# A nanobody against an (S)-ureidoglycine aminohydrolase cupin domain

The target is an (S)-ureidoglycine aminohydrolase cupin domain-containing protein from Actinomycetes.

Target sequence: MTDHLLAPNAVLQGADVALADNPLAPEDVVAGSPRSGIVSLAAVGDTEVGVWELGVGVVQDTEVDEAFVVLSGEATVDFADGTPSLELRAGSIGRLAAGARTTWTVRETLRKVYVA

Starting nanobody, numbered sequentially: DVQLVESGGGLVQPGGSLRLSCAASGDIGGIEIMGWYRQAPGKQRELVATISKGGGTDYADSVKGRFTISRDNAKNTVYLQMNSLRPEDTAVYYCNAIDVGPGDEVTEYWGQGTLVTVSS

Structure prediction before any mutation:
């Protein structure tokens, strides 16, 4: 049984949530020295709700099926398959397909709430 | 090609201030992020501060409230104002630029570094 930071009938401020270190594989860091953090907040039905953060730099990744809301920061997500890029800022709501190969250019540390 | 030239390093007493400059030249139109990193002897290079093309800034926790990054777009120069300096700020400070070109081509440029020594 996992303790959930977000209890039923409760609220957190996503900007203030403490994150656990989410080490990036060196081969995934294309430029800069970005750091990543992540925490699971709750399970809602079959989905996990959490907070994820990625620091300034350029990082490549392979995605899981998720939806997200950006709380703060600024980034561009480029897709290897030629899908049009995403431009992310506070308030952006986005979706990533499982297996998508992405490159994140993070210009201001990006923090998001995800549902996966 | 991009060239980065740092200046402004030196010896300063604890509590003092220094202002670092990094002038960028060459094919600079693709630069999305400029910033300062530092490396103390025997330690890994760490991020200090960044400024994006649009003016957004980010800082390491250890320098928030003491250091300010800014940009003069007319001179293509990025500055790091370092106040309330501490001995642990002693390091070689490197200017960095990240260029993102067409087709997701990413190139990272580094300056030669400027030494900052904070010593009583």
């Amino acid at each position: 049984m996992t303790d959930h930071l977000l209890a039923p009938n409760a609220v957190l401020q996503g900007a203030d949530v403490a994150l656990a270190d989410n080490p990036l594989a060196p081969e995934d860091v294309v430029a800069g020295s970005p750091r990543s953090g992540i925490v699971s907040l709750a399970a809602v039905g079959d989905t996990e709700v959490g907070v994820w953060e990625l620091g300034v730099g350029v990082v490549q990744d392979t995605e899981v099926d998720e939806a997200f809301v950006v709380l703060s920061g600024e980034a561009t997500v480029d897709f290897a398959d030629g899908t049009p890029s995403l431009e992310l800022r506070a308030g952006s709501i986005g979706r990533l397909a499982a297996g998508a190969r992405t490159t994140w250019t993070v210009r201001e540390t990006l923090r998001k709430v995800y549902v996966a | 090609d991009v060239q980065l030239v740092e200046s402004g390093g030196g010896l300063v007493q604890p509590g003092g201030s220094l202002r670092l400059s990094c002038a960028a030249s060459g094919d600079i139109g693709g630069i999305e992020i400029m910033g300062w990193y530092r490396q103390a002897p025997g330690k890994q290079r760490e991020l200090v501060a960044t400024i994006s093309k649009g003016g957004g800034t980010d800082y390491a926790d250890s320098v928030k409230g003491r250091f300010t990054i800014s940009r003069d777009n007319a001179k293509n120069t990025v500055y790091l104002q370092m106040n309330s300096l501490r001995p642990e700020d002693t390091a070689v400070y490197y200017c960095n630029a990240i260029d993102v070109g067409p087709g997701d081509e990413v190139t990272e440029y580094w300056g030669q570094g400027t030494l900052v020594t904070v010593s009583s």

All structures and binding outcomes here come from computation, not from measurement.

## CDR1 and CDR2, facing target Val56 and Arg107

Trial 1 makes the nanobody mutations Glu32Trp and Ser52Asp, and predicted affinity decreases sharply. In the starting design, Ser52 rests against target Arg107 and Glu32 just brushes it. The variant cannot be placed reliably on the target, and either mutation could be responsible.

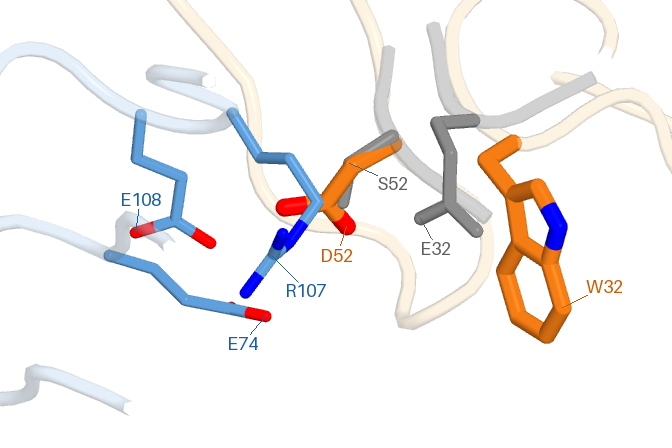
Glu32Trp and Ser52Asp overlaid on the earlier pose near target Glu74, Arg107 and Glu108, with old side chains gray, new ones orange and target residues blue. Throughout, dashed lines are the polar contacts of just the one model drawn; the text counts only contacts that most of the models share.

Trial 2 tests Ser52Met alone, and the predicted effect is strongly negative. Serine's contact with target Arg107 gives way to an uncertain binding position, suggesting too little room for the longer methionine.

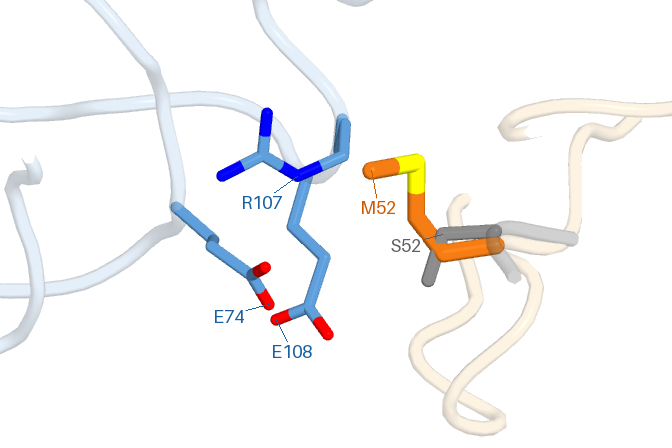
Ser52Met overlaid on the earlier pose near target Glu74, Arg107 and Glu108.

Trial 3 combines Thr50Pro with Thr57Leu and is predicted to bind more tightly. Pro50 lies against target Val56 as threonine did, offering it a fully nonpolar side chain, while Leu57 gives up a faint contact with target Glu108. Nanobody Tyr37 gains hydrogen bonds to target Ser33 and its backbone, and Ile33 trades target Arg107 for Gly57. Nanobody Asp58 loses its contact with target Val56 and its bond to the Thr109 backbone. The interface seems to settle differently, though neither mutation can be credited alone. Both are carried forward in the running best.

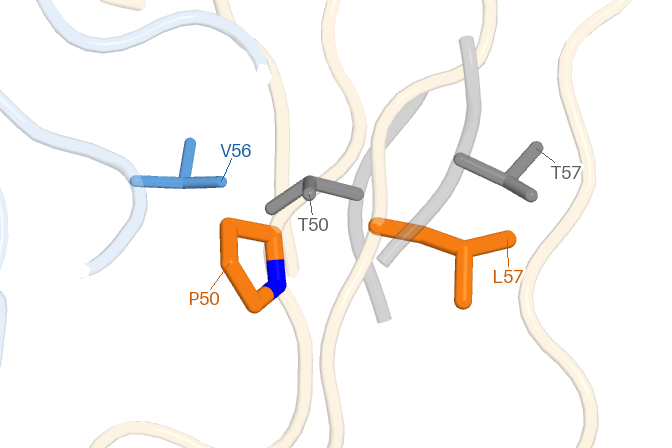
Thr50Pro and Thr57Leu, with target Val56.

Trial 4 applies Ser52Met to this new background, and computed binding goes down steeply. Here Ser52 both touches target Arg107 and hydrogen-bonds to its backbone. Methionine has no hydroxyl to offer, and again no dependable complex emerges.

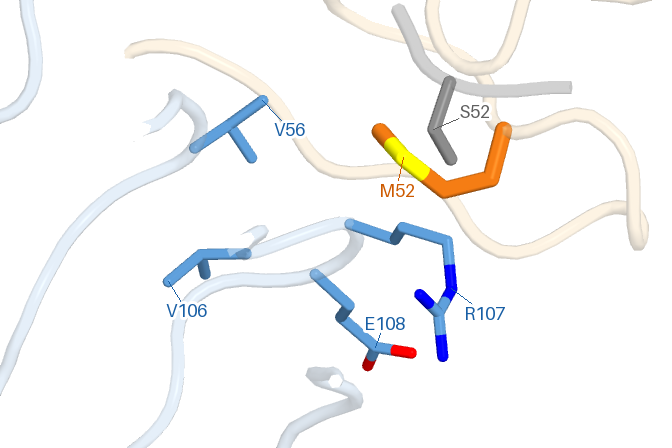
Ser52Met beside target Val56, Val106, Arg107 and Glu108.

In trial 5, Ser52Arg is predicted to diminish binding greatly, leaving the nanobody's placement unresolved. Arginine can donate hydrogen bonds, but it is long and would bring a positive charge toward target Arg107. Size is the likely problem it shares with methionine.

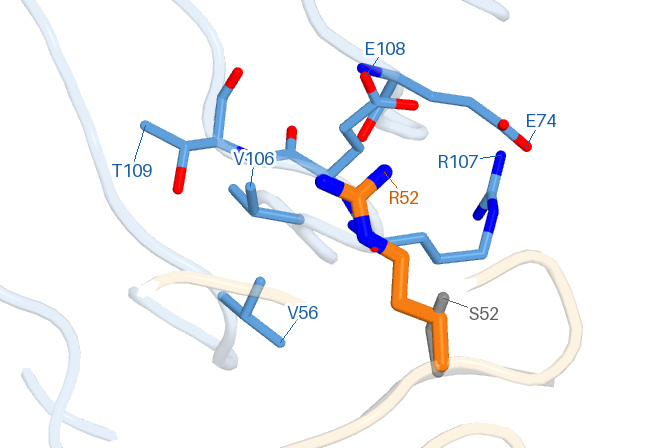
Ser52Arg overlaid on the earlier pose near target Val56, Glu74 and Val106 through Thr109.

Trial 6 introduces Gly56Leu, and the design is predicted to bind far more weakly. Glycine only skims target Arg107 and Glu108, whereas leucine presses against the acidic Glu74 and Glu108, poor partners for a greasy side chain. Nanobody Ile33 moves from target Gly57 back to Arg107, and target Ser33 loses its contact with nanobody Leu47 and one bond to Tyr37. Added bulk may lever the framework away.

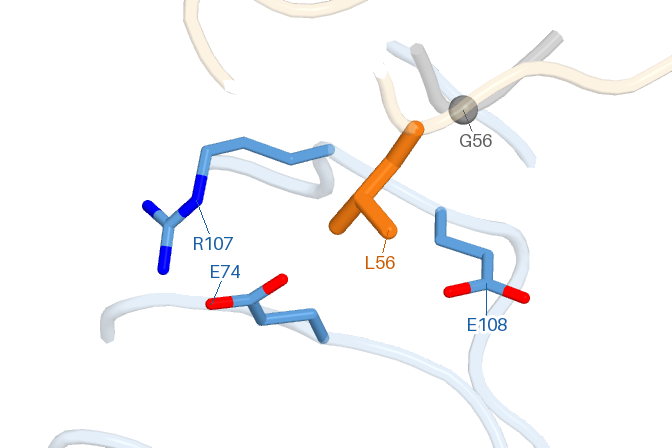
Gly56Leu, with target Glu74, Arg107 and Glu108.

## CDR3 and the target's Val30, Ala31 and Val58

With Ile98Ser in trial 7, predicted affinity decreases markedly. Isoleucine covers target Ala31, but the small, polar serine hardly reaches Ala31 or Val58. The nanobody shifts: its Glu32 and Ile33 meet target Thr105, Ile33 leaves target Val56, and Tyr37 loses its bonds to target Ser33. Ile98 thus appears to be a hydrophobic anchor that keeps the rest of the interface aligned.

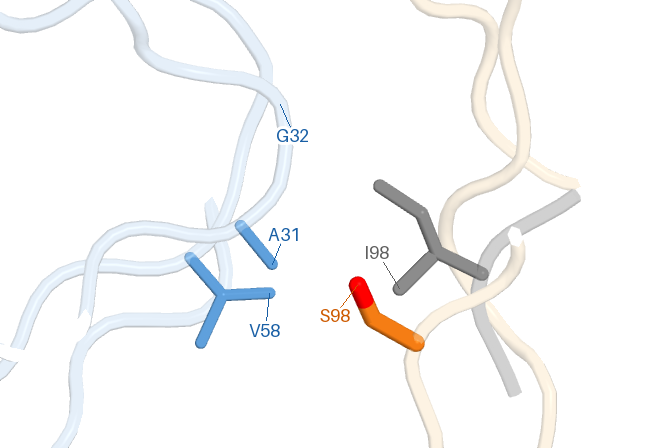
Ile98Ser, with target Ala31, Gly32 and Val58.

Trial 8 changes the nanobody with Val106Pro, and predicted affinity increases. Proline keeps valine's contacts with target Val30 and Val58, and its ring may steady CDR3. Nanobody Glu32 now settles against target Arg107, while Asp104 no longer presses on target Asp78, which may ease repulsion between the two acids. Pro106 joins Pro50 and Leu57 in the running best.

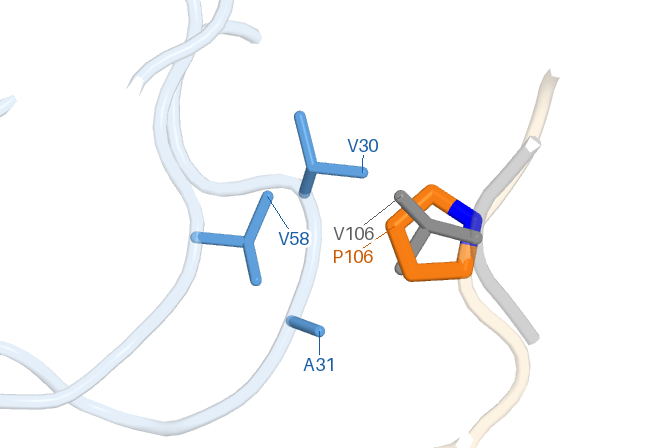
Val106Pro, with target Val30, Ala31 and Val58.

## Around the edges of the hydrophobic contacts

Trial 9 pairs Glu32Gln with Glu105Pro, and computed binding goes down a long way, with no reliable docking arrangement. Glutamine removes the negative charge beside target Arg107. Nanobody Glu105 has no lasting target contact, but a proline next to Pro106 could distort the loop, so the cause remains open.

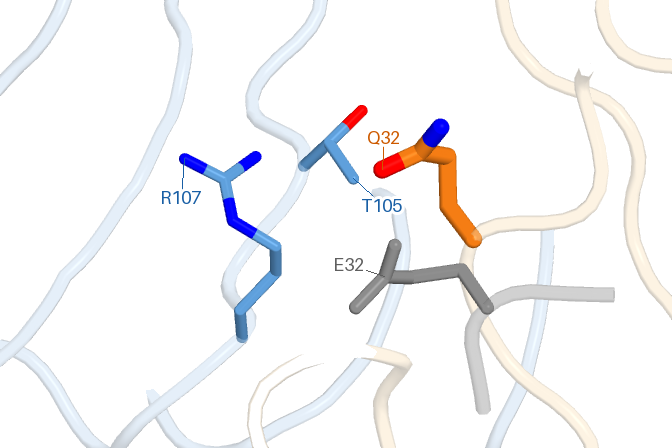
Glu32Gln, with target Thr105 and Arg107.

For Pro50Asn and Tyr59Gln, in trial 10, the predicted effect is strongly negative. Asn50 still touches target Val56, Gln59 loses tyrosine's light contact with target Arg35, and nanobody Val100 gains one with target Thr105. These modest changes do not explain so large a drop. A polar amide against valine or the missing aromatic ring might contribute.

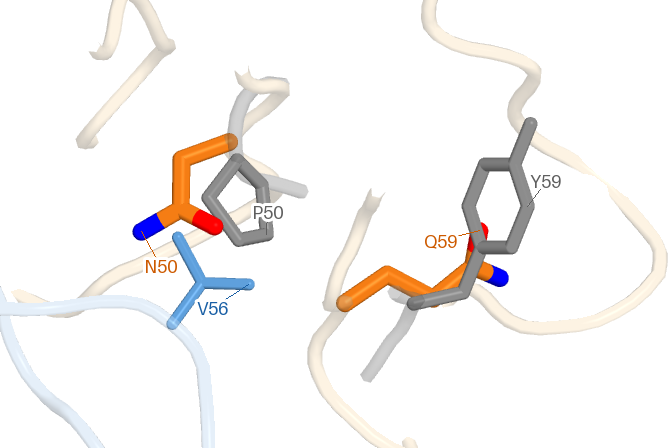
Pro50Asn and Tyr59Gln, with target Val56.

Trial 11 makes Asp58Asn, which is predicted to bind much more weakly and yields no trustworthy complex. In the running best, Asp58 merely grazes target Thr109, too little to account for the result. Since asparagine is nearly the same shape, the negative charge may be what matters.

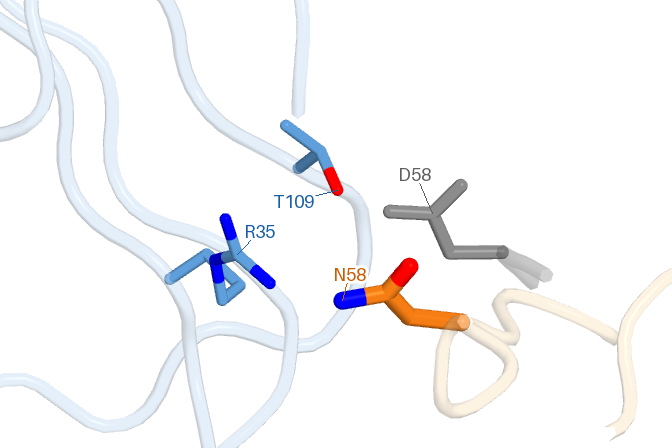
Asp58Asn, with target Arg35 and Thr109.

In trial 12, Pro106Phe is predicted to diminish binding, though less severely than the preceding mutation. Phenylalanine retains target Val30 and Val58 and also reaches Thr103. An extra contact is evidently not enough, and the site may prefer proline's compactness or rigidity.

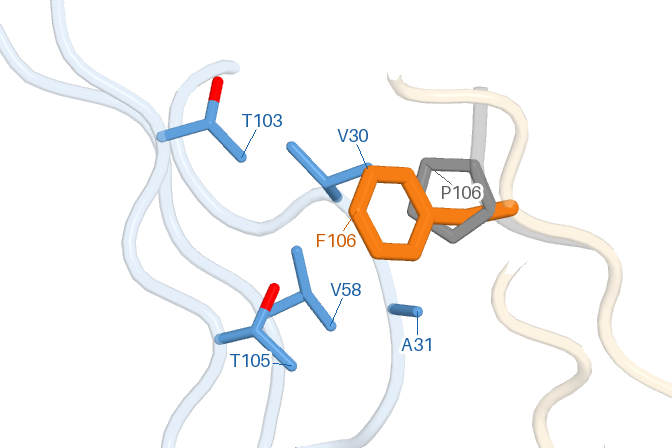
Pro106Phe, with target Val30, Ala31, Val58, Thr103 and Thr105.

## Polar contacts at target Arg107, Gly32 and nearby residues

Trial 13 reverses a charge with Glu32Arg, and predicted affinity decreases sharply. Glutamate lies against target Arg107, whereas the variant finds no well-defined position. Repulsion between the two arginines is a plausible contributor.

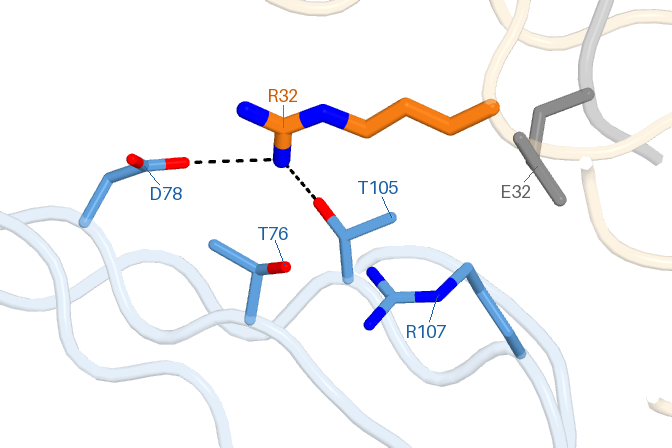
Glu32Arg, with target Thr76, Asp78, Thr105 and Arg107.

Trial 14 brings together Ser52Tyr and Glu108Lys, and computed binding goes down heavily, with the complex left uncertain. Tyrosine adds bulk where serine bonds to the backbone of target Arg107. Lysine replaces a glutamate that touches target Ala31 and hydrogen-bonds to the Gly32 backbone. Contacts at two separate sites are at stake, and their effects cannot be told apart.

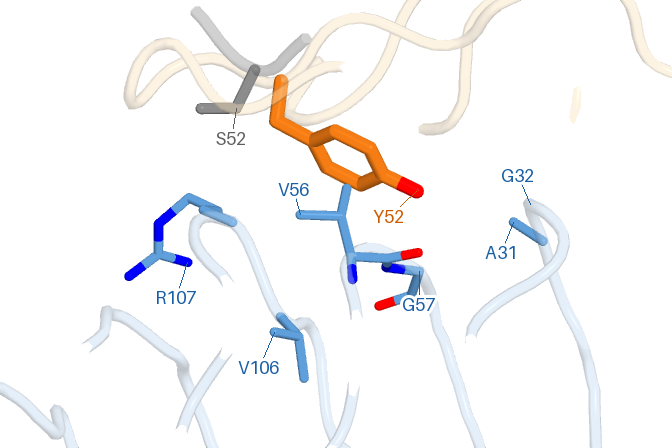
Ser52Tyr, with target residues including Val56, Gly57, Val106 and Arg107.

Gly56Asn and Glu108Ile, in trial 15, are predicted to diminish binding greatly, again without a credible placement. Isoleucine might suit target Ala31, but its side chain cannot hydrogen-bond to target Gly32. Asparagine also adds a side chain where glycine skirts target Arg107 and Glu108, so either mutation could be the cause.

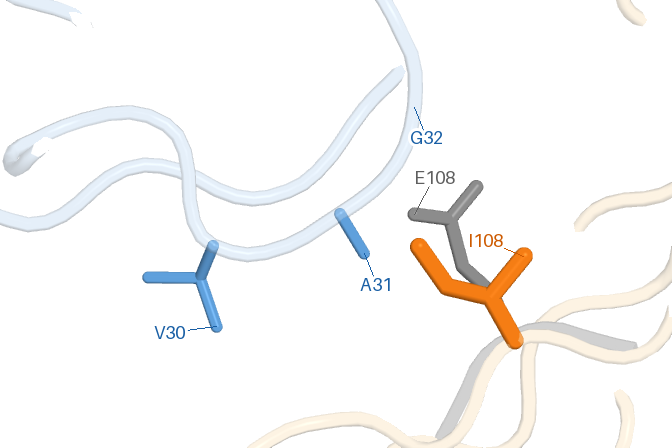
Glu108Ile overlaid on the earlier pose near target Val30, Ala31 and Gly32.

Trial 16 tests Tyr59Arg, and the predicted effect is strongly negative. Tyrosine has only a glancing contact with target Arg35, which hardly explains why the variant cannot be positioned with confidence. Charge repulsion is possible, but as trial 10 also removes this ring, Tyr59 may help support the nanobody's own structure.

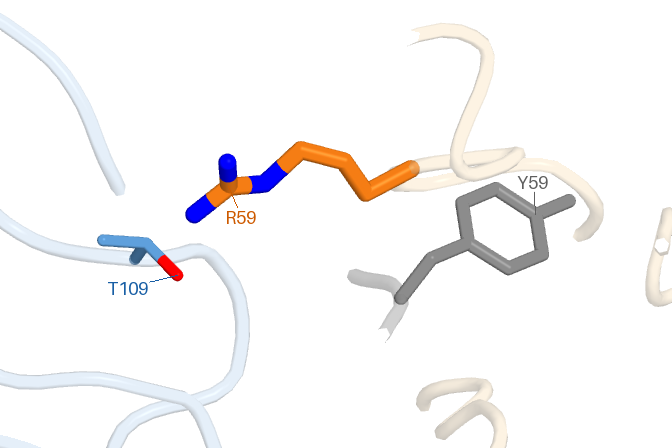
Tyr59Arg overlaid on the earlier pose near target Thr109.

With Glu32Ala in trial 17, the design is predicted to bind far more weakly, and its placement is unresolved. Alanine adds neither bulk nor positive charge, so losing glutamate's contact with target Arg107 seems sufficient. That reading fits the tryptophan, glutamine and arginine variants too, since all remove the acid.

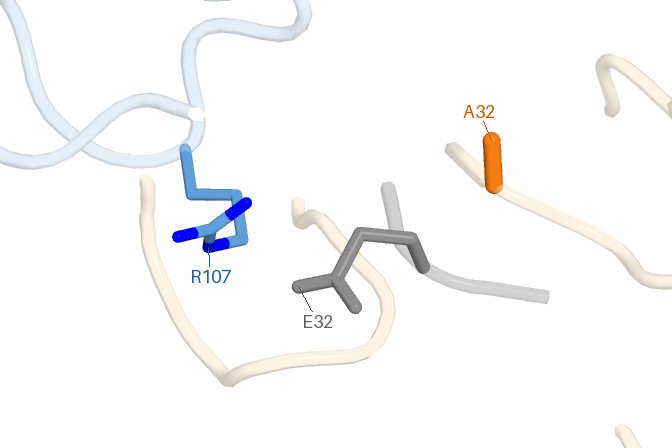
Glu32Ala, with target Arg107.

Trial 18 combines Pro50Thr, a return to the starting residue, with Gly56Ser, and predicted affinity decreases substantially. Thr50 keeps the contact with target Val56, and Ser56 forms a hydrogen bond to target Glu74. Nanobody Glu32 even gains a salt bridge to target Arg107, while Ile33 and Asp58 regain old contacts. However, nanobody Ser52 loses its bond to the target Arg107 backbone, and target Ser33 loses Leu47 and one bond to Tyr37. The losses at Ser33 echo Gly56Leu, although the two mutations here are not separated.

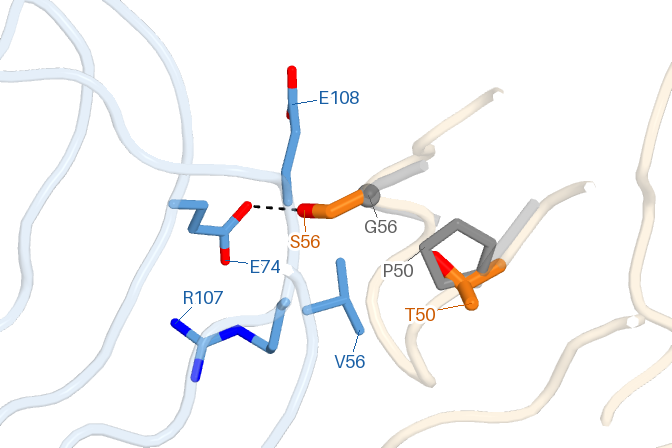
Gly56Ser and Pro50Thr, with the old nanobody overlaid on the new pose near target Val56, Glu74, Arg107 and Glu108.

## The whole interface

The best design overall comes from trial 8 and carries Thr50Pro, Thr57Leu and Val106Pro. It is predicted to bind more tightly than the starting nanobody, and its interface is modelled with confidence.

Final sequence: DVQLVESGGGLVQPGGSLRLSCAASGDIGGIEIMGWYRQAPGKQRELVAPISKGGGLDYADSVKGRFTISRDNAKNTVYLQMNSLRPEDTAVYYCNAIDVGPGDEPTEYWGQGTLVTVSS

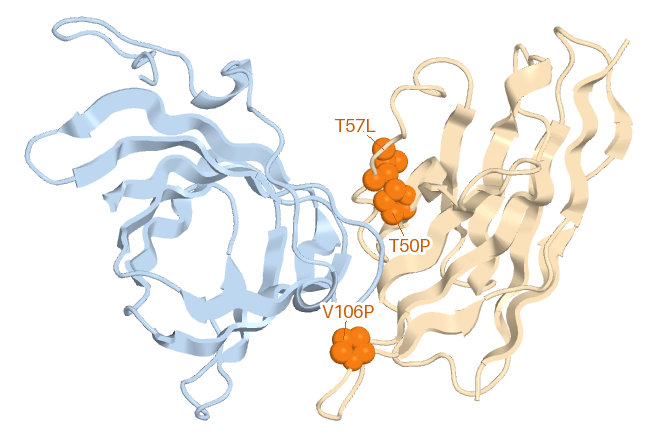
The final complex, with the target pale blue, the nanobody pale orange and side chains that differ from the start as orange spheres.

The predictions favor nonpolar side chains over the target's small hydrophobic residues: nanobody Ile33 and Pro50 at target Val56, Ile98 at target Ala31, and a compact Pro106 at target Val30 and Val58. Beside target Arg107, they favor an acid at nanobody position 32, a small hydrogen-bonding serine at 52 and glycine at 56.

The framework takes part as well, with nanobody Tyr37 and Leu47 holding target Ser33 and Asp61 forming a salt bridge to target Arg35. Asp58 and Tyr59 look worth keeping despite their slight contacts. So does nanobody Glu108, which bonds to the target Gly32 backbone, although it is only ever changed alongside another residue.

The predictions argue against enlarging nanobody positions 52 or 56, removing the acids at 32 or 58, and making position 98 small and polar. They also argue against trading the contacts at target Ser33 for new ones elsewhere, since every variant that does so has much weaker computed binding.